The target is a thioesterase from Niveibacterium.

Target sequence: MSQAFSGEAAWLLDQVESALGALRAAVAPDCLRLGDAQIQIERSLPRGGDVEHHWTISESGRAGLRVAAYLAERNDPRPAVRISLTYVISDPLSGKPSLLDAERLARLNSLRA

Starting minibinder sequence: MKTINIFVFDLFLEKDDDEVIDFYLKIVKRGIKKNPKKFGKEYQEIYDQLLKLKEKKEDPVYFDSVFVFEVND

All structures and binding effects described here are computed, and would need confirming by experiment.

The first trial changes the binder's Thr3 to Tyr, Ile6 to Arg, Asp10 to Asn and Ile27 to Trp. In the first strand, Thr3 touches target Gln38, Ile6 touches target Phe5 and pairs its backbone with Ala37, and Asp10 forms a salt bridge with target Arg33. Ile27, in the first helix, rests on target Gly35, Asp36 and Thr86. Predicted binding is far weaker than for the starting design, and no reliable pose emerges. Putting a charge against an aromatic ring, losing a salt bridge or crowding the helix could each be responsible.

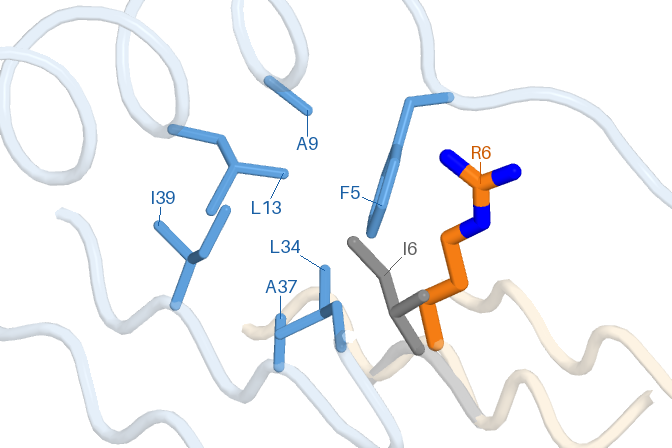
Ile6 to Arg near target Phe5 and Ala37, with the old side chain gray, the new one orange and target residues blue. In every panel, a dashed line is a polar contact in that particular model; only those that persist from model to model count as bonds in the text.

Next, the starting design takes Met1 to Leu, Tyr24 to Phe, Phe67 to Leu and Phe69 to Pro. Met1 touches target Glu42, and Tyr24 lies on target Val88 and Pro97. In the second strand, Phe67 grazes target Gln3, while Phe69 has no steady partner. The variant's modelled binding falls far short of the start, with no dependable placement. Proline lacks the backbone NH used in strand pairing, so it may damage the binder's own sheet.

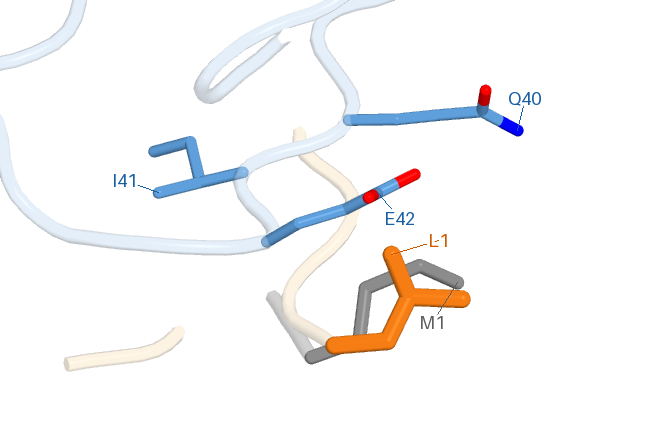
Met1 to Leu beside target Gln40, Ile41 and Glu42.

Thr3 to Val, tried alone, replaces a hydroxyl with a methyl beside target Gln38. The calculations find it neutral toward complex formation, and it is not kept. Valine touches target Gln38 and Gln40, while binder Leu13 loses target Pro97. The hydroxyl appears dispensable.

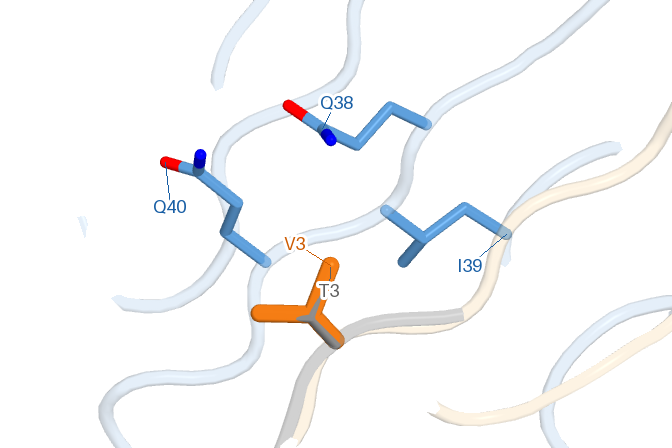
Thr3 to Val with target Gln38 and Gln40.

The following trial combines Met1 to Leu, Val20 to Arg, Tyr24 to Lys and Phe69 to Trp. Met1 neighbors target Glu42 and Phe69 makes no lasting contact, while Val20 and Tyr24 together cover target Val88, Pro97 and Leu99. The set is predicted to be strongly destabilizing for binding, and the complex cannot be modelled with confidence. Two positive charges on a nonpolar patch are a plausible cause.

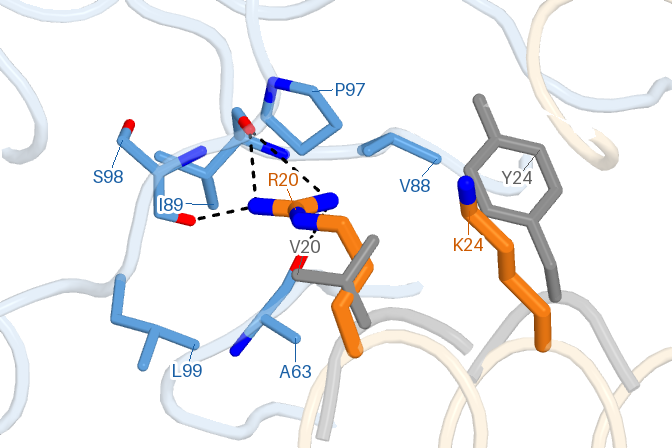
Val20 to Arg and Tyr24 to Lys near target Val88, Pro97 and Leu99.

Glu19 to Asp, Phe23 to Pro and Arg30 to Val all fall in the first helix. Glu19 forms a salt bridge with target Arg62, and Phe23 spreads over target Ala63, Gly64, Thr86 and Val88. Arg30 pairs with target Asp36 and hydrogen bonds to Thr86. Computed affinity drops sharply, leaving no credible pose. Proline may break the helix, and the other substitutions shorten or remove a charged side chain.

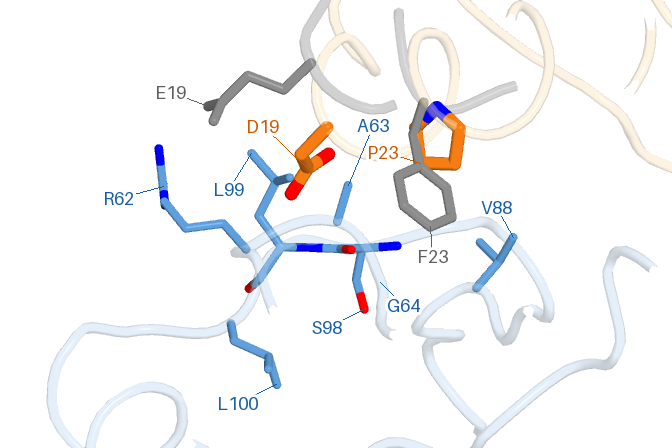
Phe23 to Pro and Glu19 to Asp, laid onto the earlier pose near target Arg62, Gly64 and Val88.

Another trial changes Phe23 to Met, Tyr24 to Arg and Phe67 to Tyr. The two helix rings share target Val88 among their partners, and Phe67 brushes target Gln3. The prediction is a loss in affinity. Met23 retains only target Gly64, Arg24 retains only target Pro97, and Tyr67 has no steady contact. Binder Phe12 and Leu13 also lose their partners, although Ile6 gains target Leu13. Flexible chains probably cover this surface less well than rings.

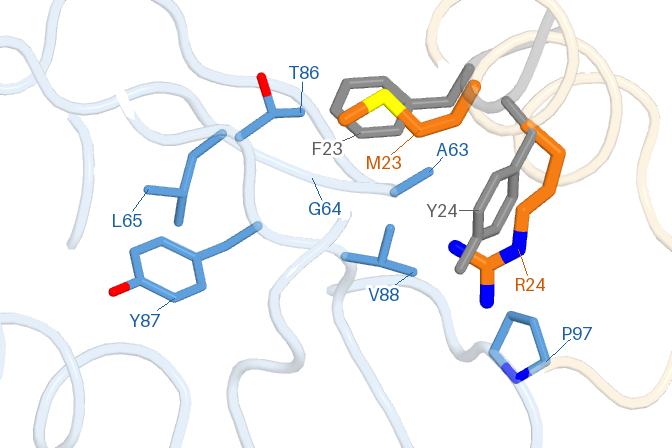
Phe23 to Met and Tyr24 to Arg with target Gly64, Thr86, Val88 and Pro97.

Val8 to Ile, Phe63 to Ile and Asp64 to Asn come next. Val8 touches target Met1 and Leu34 and pairs its backbone with Gly35, while the other two sit in the second strand without steady target contacts. With these in place, predicted binding is far stronger, and this becomes the best design so far. Ile8 keeps target Leu34 and the backbone bond, and trades target Met1 for Phe5. Binder Thr3 gains target Gln40, and Lys2 loses its packing on target Ile41. Isoleucine may fill the nonpolar site better, but positions 63 and 64, still out of contact, could contribute through the fold.

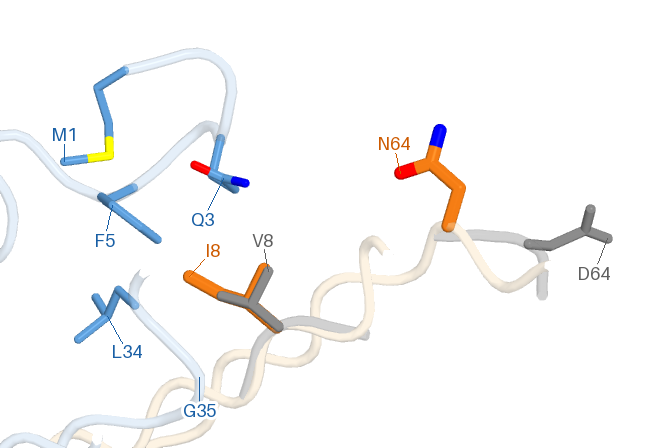
Val8 to Ile and Asp64 to Asn, with target Met1, Phe5, Leu34 and Gly35.

That design then takes Thr3 to Asp, Phe7 to Leu, Glu14 to Lys and Val20 to Thr. Thr3 touches target Gln38 and Gln40, Phe7 lies on target Asp36, Glu14 forms a salt bridge from a loop to target Lys96, and Val20 meets target Pro97 and Leu99. The variant greatly underperforms the best design so far in modelled binding, and its placement is uncertain. Turning a salt bridge into repulsion is one possible cause.

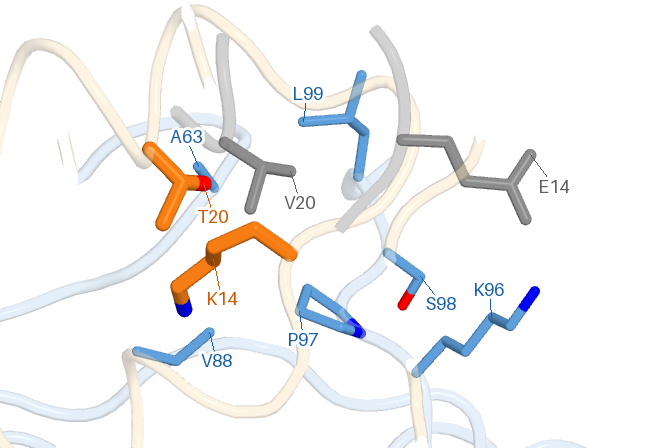
Val20 to Thr and Glu14 to Lys, laid onto the earlier pose near target Lys96, Pro97 and Leu99.

Phe7 to Pro, Ile8 to Met, Phe12 to Tyr and Leu13 to Gln all alter the first strand. Phe7 touches target Asp36, Ile8 meets target Phe5, Leu34 and Gly35, and Phe12 and Leu13 rest on target Lys96 and Pro97. The calculations strongly disfavor complex formation. The binder shifts: Pro7 meets target Gln3, Met8 loses the backbone bond to target Gly35, and positions 12 and 13 come away. Binder Asp10 also loses its backbone bond to target Arg33. Proline may be distorting the paired strand.

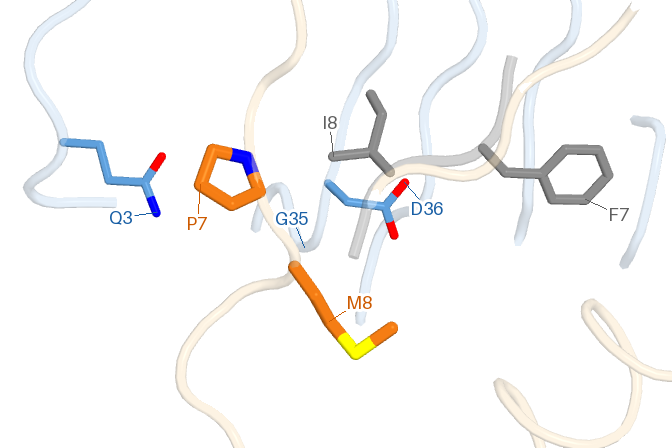
Ile8 to Met and Phe7 to Pro near target Gln3, Gly35 and Asp36, with the old binder laid onto the new pose.

The next trial makes Asn5 to Pro, Leu11 to Pro and Val20 to Thr. Asn5 hydrogen bonds to target Gln38, Leu11 has no steady partner, and Val20 touches target Pro97 and Leu99. The computed effect on binding is heavily destabilizing, with no trustworthy pose. Two prolines in the binding strand are the likeliest explanation, though threonine's share cannot be separated.

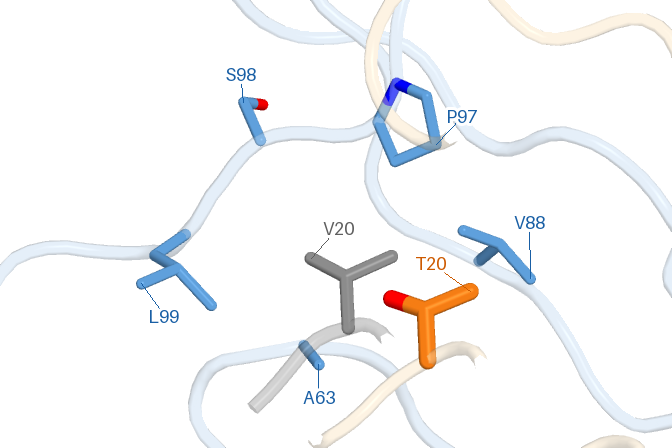
Val20 to Thr, laid onto the earlier pose beside target Pro97 and Leu99.

Lys34 to Arg changes a residue of the first helix that hydrogen bonds to target Gln38. Predicted affinity increases, making this the best design so far. Arg34 packs against target Gln38 instead, despite lying near the like charge of target Arg66. Its broad, flat guanidinium group may offer a better packing surface than lysine's amine.

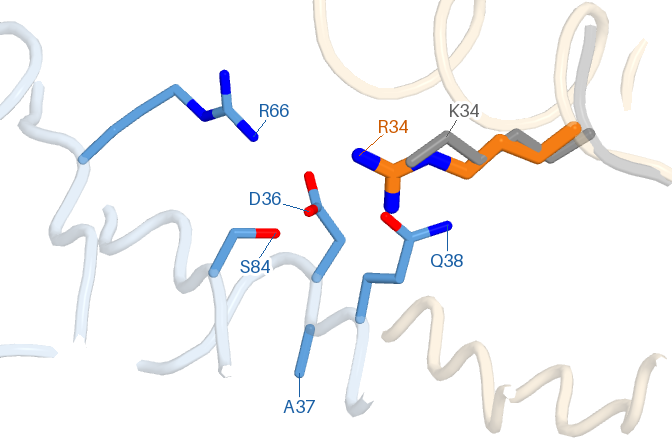
Lys34 to Arg with target Asp36, Gln38 and Arg66.

Met1 to Val, Ile8 to Val and Arg34 to Lys are then tried together. Met1 only skims target Gln40, Ile41 and Glu42, while Ile8 packs on target Leu34 and Arg34 on target Gln38. The variant shows a computed loss in affinity. Val1 stays peripheral, Val8 touches target Met1 and Leu34 with its backbone bond intact, and Lys34 hardly reaches target Gln38. This fits the preference for Arg34, but does not isolate position 8.

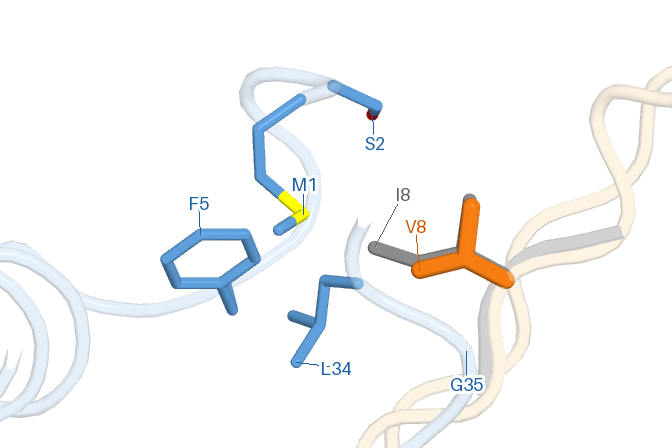
Ile8 to Val with target Met1, Phe5 and Leu34.

Phe7 to Tyr adds a hydroxyl to the ring lying on target Asp36. With it in place, predicted binding is weaker than for the best design so far. Tyr7 still touches target Asp36, but binder Val20 loses target Leu99. The local contacts do not explain the decline.

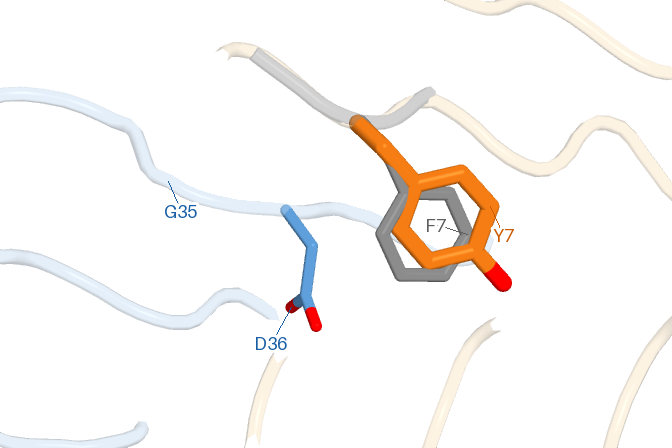
Phe7 to Tyr beside target Gly35 and Asp36.

Phe12 to Tyr makes the same change to the ring against target Lys96. Modelled binding parallels the best design so far, which stays in place. The contact persists, suggesting that either ring can lie along the lysine.

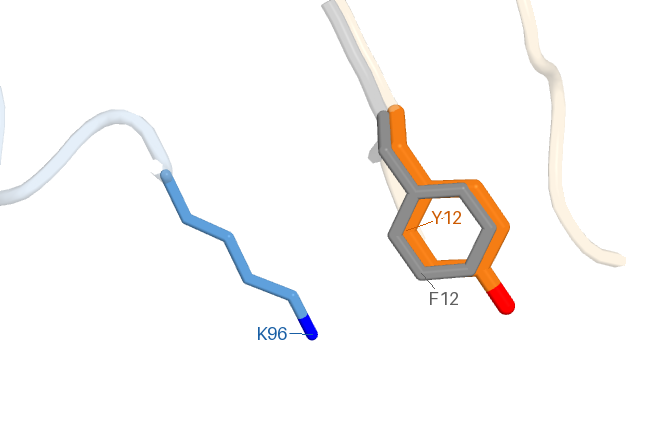
Phe12 to Tyr beside target Lys96.

Lys26 to Arg affects a helix position with no steady target contact. The calculations show it to be neutral for complex formation, and it is set aside. Arginine preserves the charge and likewise finds no partner.

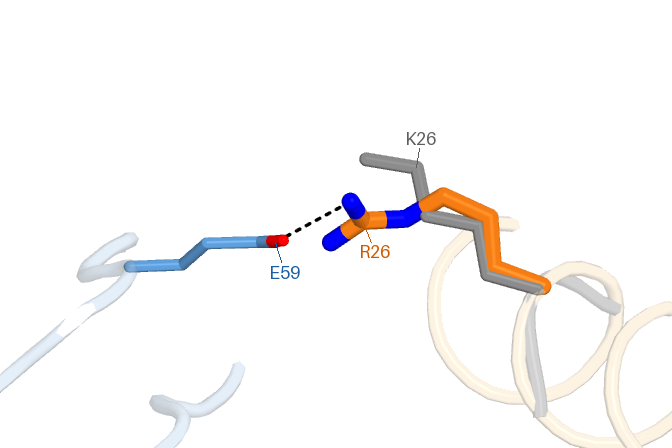
Lys26 to Arg with target Glu59.

Val20 to Ile enlarges the side chain on target Pro97 and Leu99. Its predicted effect on binding is neutral, so valine stays. Ile20 also reaches target Ser98, but the extra contact seems to add little.

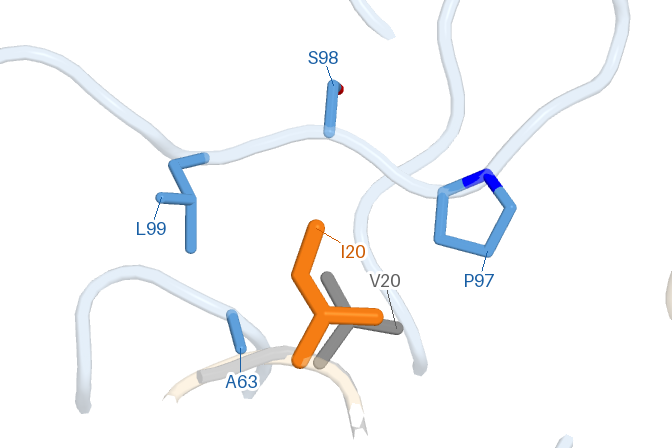
Val20 to Ile with target Pro97, Ser98 and Leu99.

A further trial combines Phe12 to Tyr, Val20 to Ala, Asn35 to Ala and Tyr43 to Phe. Phe12 touches target Lys96 and Val20 touches target Pro97 and Leu99. Asn35, in a loop, and Tyr43, in the second helix, have no steady target contacts. Computed affinity rises over the best design so far, and all four are kept. Tyr12 holds target Lys96, Ala20 keeps only target Pro97, and the other two remain out of contact. Tyr12 was neutral alone, so the gain probably involves the other substitutions, though the contacts do not reveal how.

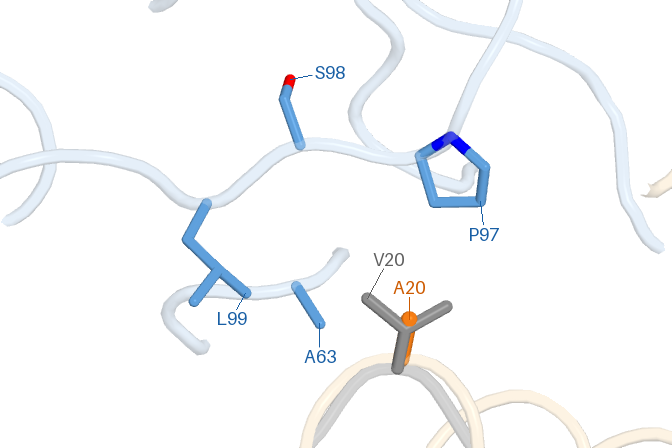
Val20 to Ala with target Pro97 and Leu99.

This variant is the best overall, with a confidently modelled interface and far stronger predicted binding than the start. It carries Ile8, Tyr12, Ala20, Arg34, Ala35, Phe43, Ile63 and Asn64.

Final sequence: MKTINIFIFDLYLEKDDDEAIDFYLKIVKRGIKRAPKKFGKEFQEIYDQLLKLKEKKEDPVYINSVFVFEVND

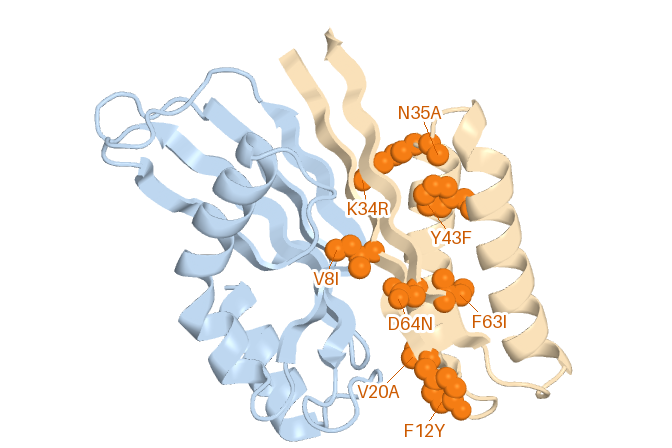
The final complex, with the target pale blue, the binder pale orange and side chains that differ from the start as orange spheres.

The predictions favor an unbroken binder strand whose positions 2, 4, 6 and 8 pair with the backbone of target Ile41, Ile39, Ala37 and Gly35. The best design has isoleucines at 4, 6 and 8 against target Ala9, Phe5 and Leu34, and Phe is preferred to Tyr at 7. On the helix, the models favor rings at 23 and 24 over target Val88, alongside Ile27 on target Thr86, and Arg over Lys at 34. The best design also retains salt bridges from binder Lys2, Asp10, Glu14, Glu19 and Arg30 to target Glu8, Arg33, Lys96, Arg62 and Asp36, respectively, though none was tested alone.

There is predicted latitude for Thr or Val at binder position 3, Phe or Tyr at 12, Lys or Arg at 26, and small to medium nonpolar residues at 20. On the evidence of combined substitutions, the predictions argue against prolines in the strands or first helix, charged or polar replacements facing target Phe5, Val88 and Pro97, and reversing the charge opposite target Lys96.